# Editing a minibinder against an Eggerthellaceae shikimate kinase

The surface that the minibinder covered on shikimate kinase from Eggerthellaceae was formed mostly by helices and loops. It mixed nonpolar side chains with acidic residues and exposed arginines.

Target sequence: MELARPVFFVGFMGAGKTSVARRLARSCSVASVDMDTYLERREGKRVKEIFAESGEEGFRAVETDVLAELAAKEPLLVSCGGGVILREENRAILAEGGFVVYLRVTADEAASRISDTSSRPLFQDLEAARARCEERLPLYEAVADVTVDTAGKGVAAIAREVQRLLEKEGILCRRPR

Starting binder, 77 residues: MNEIEQLLFARFLDFTESELDELLAIFRAKGITPDEIEEAGRRLYDEFGFDPDDDESRHAGDYFDYMIDYLARRFNQ

Predicted starting complex, target first:
Amino acid sequence: MELARPVFFVGFMGAGKTSVARRLARSCSVASVDMDTYLERREGKRVKEIFAESGEEGFRAVETDVLAELAAKEPLLVSCGGGVILREENRAILAEGGFVVYLRVTADEAASRISDTSSRPLFQDLEAARARCEERLPLYEAVADVTVDTAGKGVAAIAREVQRLLEKEGILCRRPR
Amino acid sequence: MNEIEQLLFARFLDFTESELDELLAIFRAKGITPDEIEEAGRRLYDEFGFDPDDDESRHAGDYFDYMIDYLARRFNQ
């Protein structure tokens, strides 16, 4: 299989962006990259070091540079950082540079995927987190070419759904002979 | 989760420094102290169990650490 365009996975932390991208990459023999890992390698610093030294604005400037670079490379699957949609410049790069998959997660599911929830009251009152998800929805919808709901699905099921969508859209196709 | 933990978790999913400044204003109005913020942050950090051998989990831990450090440091500014 090969990609006709870069594919960008966007969504909240806990949506499973990197896991889904990696699973799909293995199944289809295409390249994938975690954008924050790529960013750390370029800068020679961990995410927290970049924030500590340069603040959010410095981190976002590096993030924009990395996003533009990945959009210009040979097509690959890119799992984007959770804040990638916050800058308008980034939204323009996403909209023009590739095919955007929004992995939609509920606050409840994000909490479950980030932590062990089986015996803790952590998930009994998530109103603030739900409100946060509602606030960001317009930004995600503005950039997304497709939205995949992740609720109640494992990584394998989500990756298969994404694969079918990318094949249907002509983004993922058989390698020419 | 108590109220402090609920608000920290909501911002952890996605934040800007401007939004963290808004959260600080809420904490100050409620009489919440830097020590209470750090204690709640530590409880959540332990609860999440960030895995240093998984890149996505490690990045999440780095974002969380920065958020808590920012709130604690800025509280007195």
């Amino acid at each position: 299989m090969e990609l006709a365009r870069p594919v960008f996975f966007v969504g909240f932390m806990g949506a499973g962006k990197t896991s889904v991208a990696r699973r799909l990459a293995r199944s289809c023999s295409v390249a994938s990259v975690d954008m924050d890992t790529y960013l750390e390698r370029r800068e020679g610093k961990r995410v927290k070091e970049i924030f500590a030294e340069s603040g959010e604005e410095g981190f976002r400037a590096v993030e924009t540079d990395v996003l533009a670079e990945l959009a210009a490379k040979e097509p690959l699957l890119v799992s984007c950082g959770g804040g990638v949609i916050l800058r308008e410049e980034n939204r323009a790069i996403l909209a023009e540079g590739g095919f955007v998959v929004y992995l939609r997660v509920t606050a409840d599911e994000a909490a479950s995927r980030i932590s062990d929830t089986s015996s803790r009251p952590l998930f009994q009152d998530l109103e603030a987190a739900r409100a946060r998800c509602e606030e960001r929805l317009p930004l995600y919808e503005a950039v997304a070419d497709v939205t995949v709901d992740t609720a109640g699905k494992g990584v394998a099921a989500i990756a298969r759904e994404v694969q079918r969508l990318l094949e249907k859209e002509g983004i993922l196709c058989r390698r020419p002979r | 989760m108590n109220e402090i933990e609920q608000l920290l978790f909501a911002r952890f999913l996605d934040f800007t420094e401007s939004e963290l400044d808004e959260l600080l204003a809420i904490f100050r109005a409620k009489g919440i102290t830097p020590d209470e913020i750090e204690e709640a942050g530590r409880r959540l950090y332990d609860e999440f169990g960030f895995d240093p051998d998984d890149d996505e989990s490690r990045h999440a831990g780095d974002y969380f650490d920065y958020m808590i450090d920012y709130l604690a440091r800025r509280f007195n500014q």

All structures and binding effects described here were inferred by computation, not measured. Each design was compared with the best so far, called the reference. Kinase residues are marked "target"; all others belong to the binder.

## 1. A10→D + E19→W + F48→Y + F50→L

With these edits, binding was expected to decrease greatly relative to the starting binder. The design could not be placed reliably, leaving its contacts unknown. Plausibly, W19 forfeited the salt bridges to target R132 and R136, while D10 brought charge against nonpolar target A128 and A129.

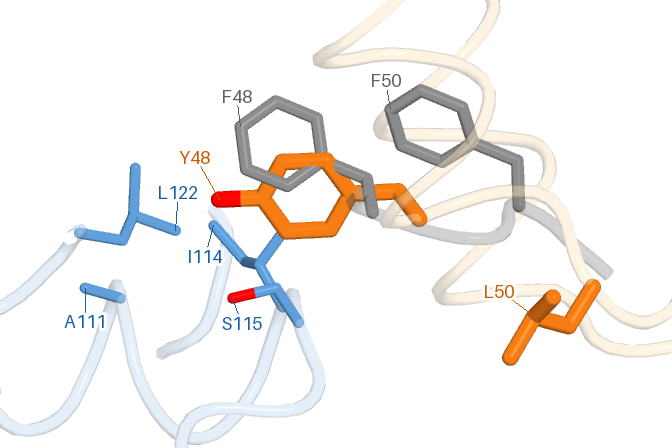
F48→Y + F50→L laid onto the earlier pose, with old side chains gray, new ones orange, and target A111, I114, S115 and L122 blue. Throughout, dashed lines are the polar contacts of just the one model drawn; the text counts only contacts that most of the models share.

## 2. F9→Y + F15→R + E47→P

Predicted affinity for this design went down sharply, again without a dependable model of the complex. F9 had rested against target A111, L126 and A129, where a hydroxyl may be unwelcome. Proline could not reproduce the salt bridge from E47 to target R120 and may have distorted helix 3.

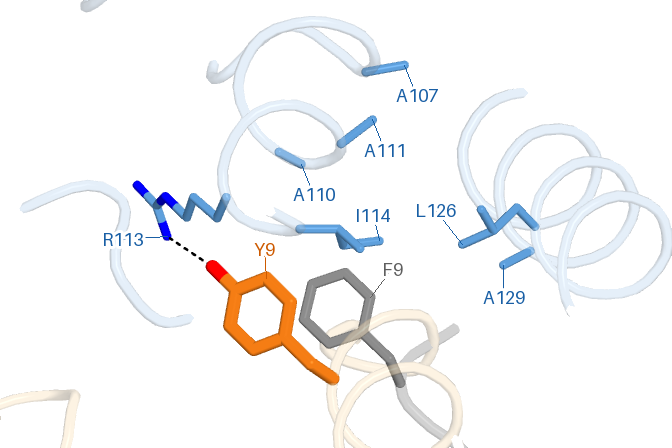
F9→Y among target A111, I114, L126 and A129.

## 3. R11→Q + F12→M + F48→L + A60→M

These edits appeared to leave predicted affinity higher, and the design became the reference. In helix 1, Q11 removed a positive charge beside target R132, although M12 only grazed target M13 and I114, which F12 had contacted. L48 added contact with target L122 and a backbone hydrogen bond to target T117, while M60 in helix 4 reached target I114 as well as M13. Less repulsion and fuller packing may both have contributed.

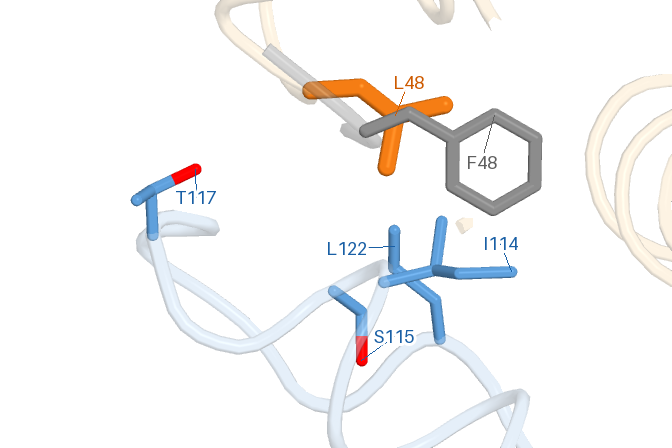
F48→L beside target I114, S115, T117 and L122.

## 4. L13→F + R28→K + Y45→R

This design was predicted to bind more strongly than the reference and replaced it. Loop residue L13 had touched target A129; the larger F13 also reached target F12, M13, A110, A111 and I114, and its backbone hydrogen-bonded to target R132. Positions 28 and 45 made no lasting target contact, so filling this nonpolar pocket seemed the likeliest explanation, though it was not tested alone.

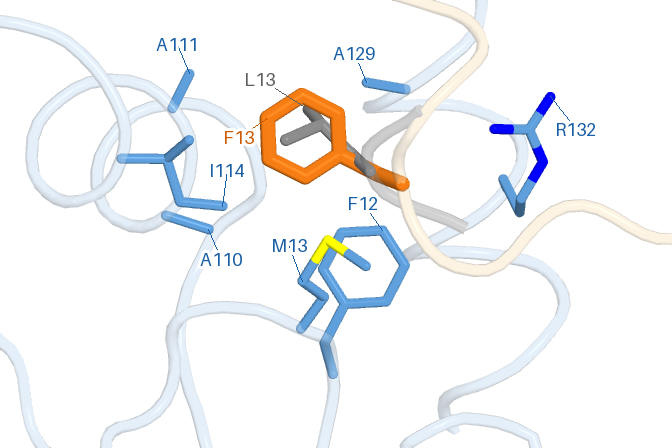
L13→F among target F12, M13, A110, A111, I114, A129 and R132.

## 5. Q11→Y + E19→D + M60→L

With these edits, computed affinity fell, and design 4 remained the reference. Y11 lay against target R132 without the hydrogen bonds of Q11, and L60 no longer reached target I114. D19 kept the salt bridges to target R132 and R136, so the losses at positions 11 and 60 offered the more evident explanation.

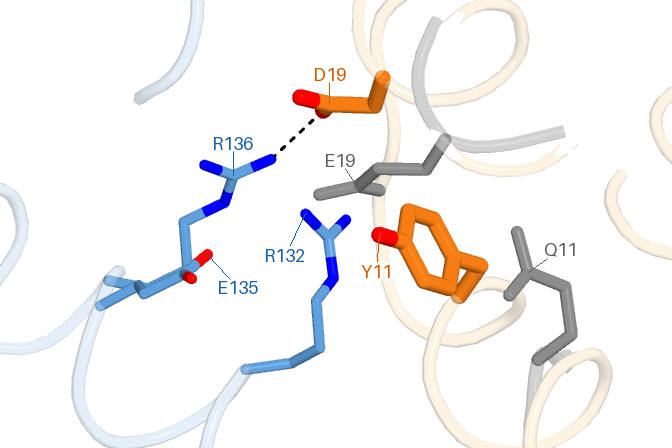
E19→D + Q11→Y near target R132, E135 and R136.

## 6. E17→W + E47→Y + D62→S

When these edits were introduced, the modelled complex was much weaker. S62 lost the salt bridge to target R46, and W17 kept only part of the hydrogen bonding to target E56. Y47 gained contact with target R120, L122 and F123, where E47 had contributed little, but apparently did not compensate.

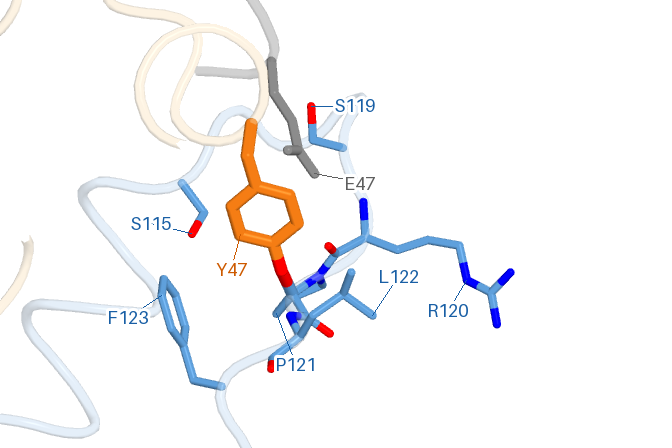
E47→Y beside target R120, P121, L122 and F123.

## 7. M1→D + A10→V + R58→K

Binding of this design was expected to decrease relative to the reference. D1 gave up the methionine's contact with target L122, and position 10 shifted from target L126 to target A128 and A129. K58 preserved the salt bridge to target E40 but no longer lay against target R46. Lost packing may have been the cost.

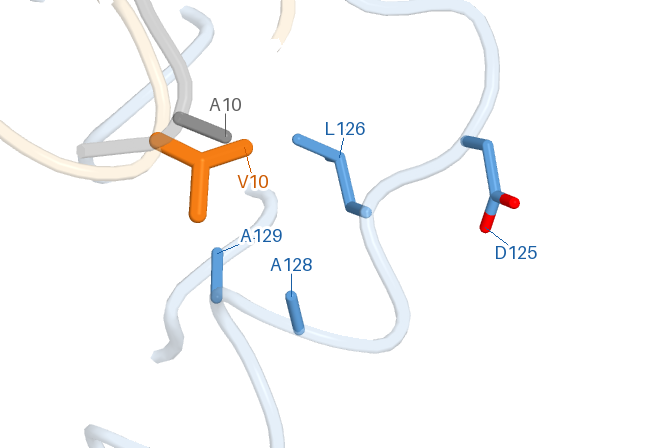
A10→V near target D125, L126, A128 and A129.

## 8. Q6→R + A10→S + E19→P + Y66→F

Predicted affinity for this combination dropped steeply. P19, in helix 2, lost the salt bridges to target R132 and R136, a plausible penalty. R6 lost the hydrogen bond to the backbone of target L122, and S10 made only glancing contacts. F66 met target F51 as the tyrosine had.

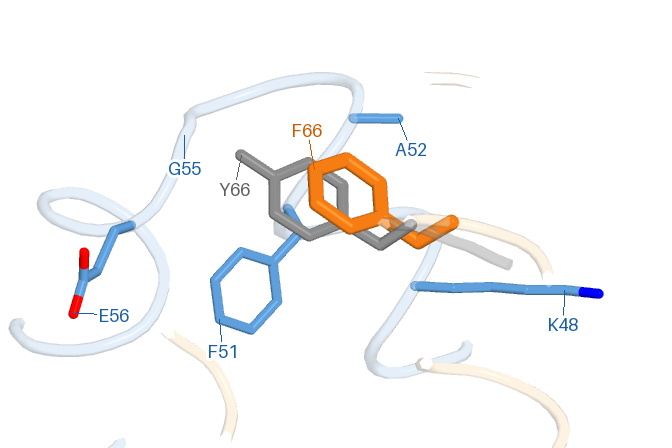
Y66→F beside target K48, F51 and G55.

## 9. Q6→R + A10→R + D14→E

These edits seemed to leave computed affinity far lower, despite new salt bridges from R6 to target D125 and from E14 to target R136. The longer E14 lost the hydrogen bond to the backbone of target M13. R10 brought positive charge near target R132, whose hydrogen bonds with the Q11 and F13 backbones also disappeared. Together these changes may have outweighed the new charge pairs.

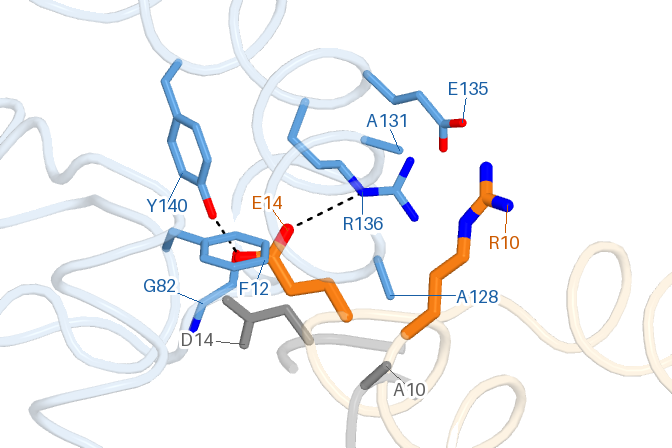
D14→E + A10→R with target F12, G82, A128, R136 and Y140.

## 10. Q6→Y + L48→Y + D55→E + M60→A

This binder was predicted to bind far more weakly than the reference. A60 lost contact with target I114, as L60 had, and the Q11 and F13 backbones released target R132. However, both tyrosines gained packing and E55 kept the salt bridge to target R22, so the contacts only partly explained the size of the drop.

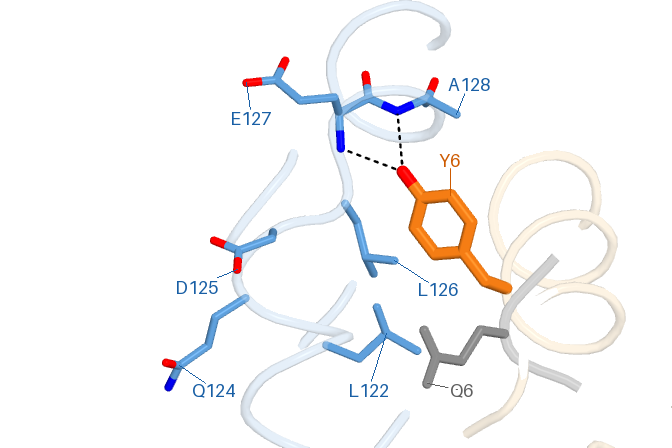
Q6→Y near target L122, L126, E127 and A128.

## 11. E17→L + R58→N + Y63→F

With these edits, modelled affinity fell sharply. Each removed polar interactions: L17 lost the hydrogen bonds to target E56, N58 the salt bridge to target E40, and F63, lacking a hydroxyl, the hydrogen bond to target D36. Leaving these acidic residues without their partners probably hurt.

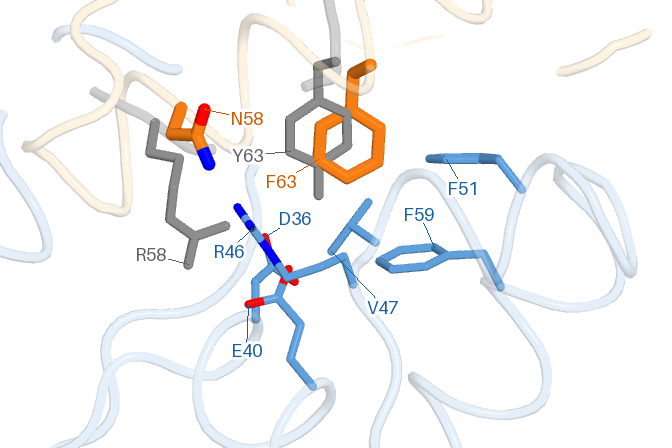
Y63→F + R58→N with target D36, E40, R46, F51 and F59.

## 12. A10→R + Q11→W + D14→L + F15→E

Once these edits were made, the predicted complex was weaker. The binder shifted, forming salt bridges from R10 to target D108 and from E15 to target R60. Meanwhile, W11 lost the hydrogen bonds to target R132, and L14 left the aspartate's site by target F12, M13 and G82. The exchange was apparently unfavorable.

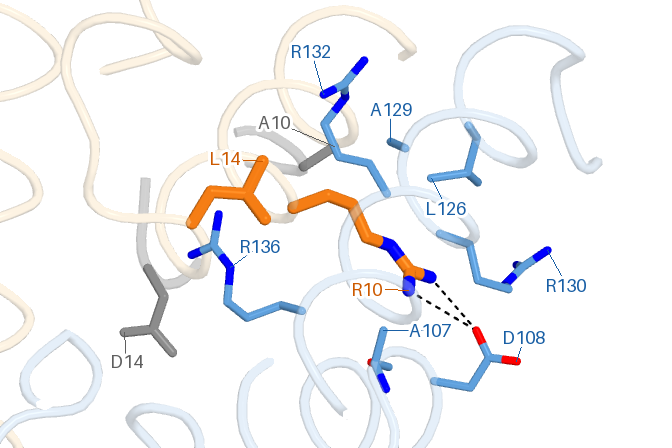
D14→L + A10→R with target D108, A129, R130, R132 and R136.

## 13. F13→L + E19→Y + E56→S

For this design, binding was expected to fall far below that of the reference. L13 retained only target A129 from the pocket that F13 had filled, consistent with the interpretation of design 4. Y19 still touched target R132 and R136 but could not form salt bridges, and S56 largely withdrew from target T18.

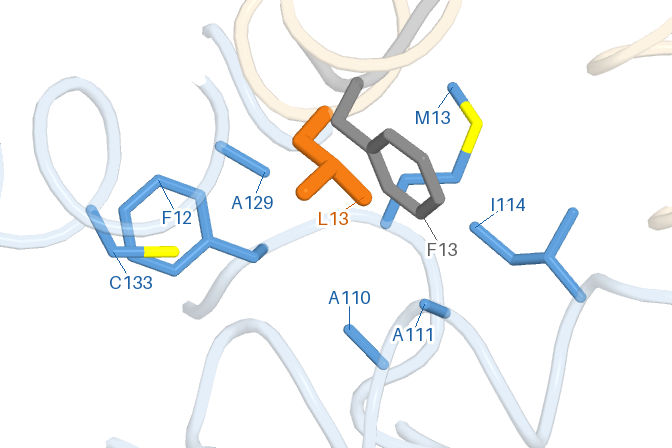
F13→L among target F12, M13, A110, I114 and A129.

## 14. L48→W + D55→V + H59→D

Predicted affinity went down markedly with these edits. H59 had hydrogen-bonded to target E40, whereas D59 placed a negative charge among target D34, D36 and E40, probably causing repulsion. V55 lost the salt bridge to target R22 and the hydrogen bond to target T37. W48 exchanged contact with target S115 for target I114.

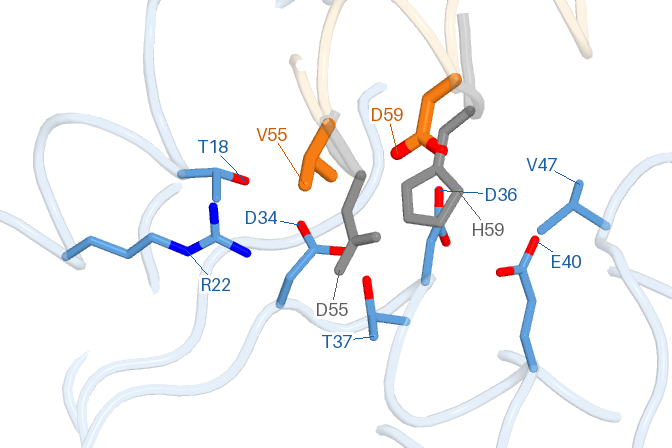
H59→D + D55→V near target R22, D34, D36, T37 and E40.

## 15. S18→E + P34→L + M67→P

These edits appeared to leave predicted affinity higher, and the design replaced design 4 as the reference. The positions, in helices 2, 3 and 4, had no persistent target contact before or after. Helix 1 rearranged its contacts, with Q6 moving from target L122 to target D125, but the contacts did not explain the gain.

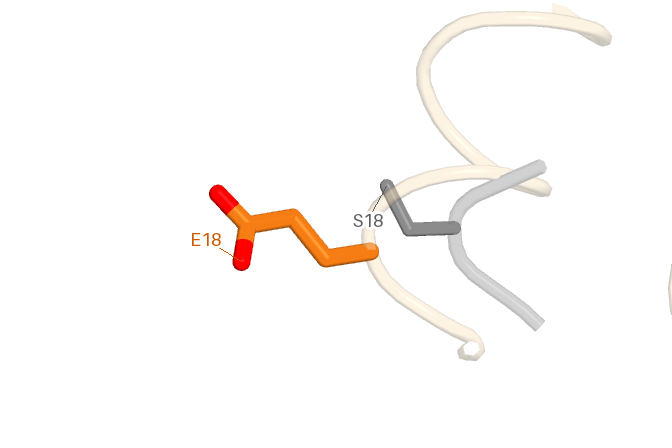
S18→E, with no target residue near enough to be drawn.

## The final design and the target's preferences

Design 15 was the best overall, carrying the edits of designs 3, 4 and 15. Its interface was modelled with confidence, and it was predicted to bind far better than the starting binder.

Final sequence: MNEIEQLLFAQMFDFTEEELDELLAIFKAKGITLDEIEEAGRRLRDELGFDPDDDESRHMGDYFDYPIDYLARRFNQ

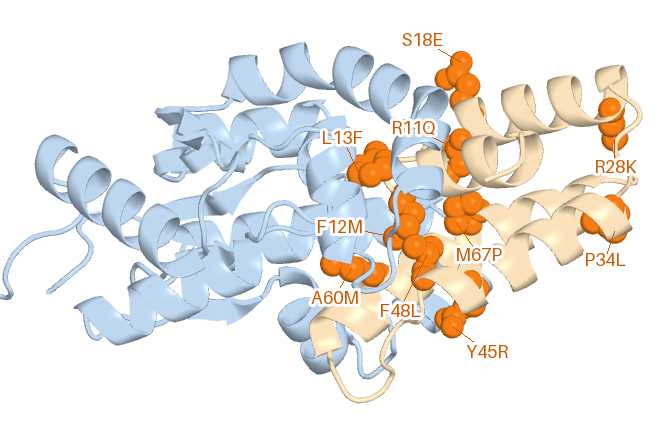
The final complex, with the target pale blue, the binder pale orange, and side chains that differ from the start as orange spheres.

Because edits always came in groups, preferences at single positions remained inferences. The predictions favored nonpolar side chains large enough to reach both target M13 and I114: phenylalanine at 13 and methionine at 60. They also favored leucine over aromatic residues at 48, and neutral, hydrogen-bonding glutamine at 11 beside target R132.

Around this core, the predictions favored matched polar partners: E19 with target R132 and R136, D14 by target G83 and Y140, and E17 hydrogen-bonded to target E56. Along helix 4, they favored R58 and H59 facing target E40, D62 paired with target R46, and the Y63 hydroxyl on target D36. They argued against removing these partners, placing an acid at 59, or adding positive charge near target R132, even when new contacts appeared elsewhere.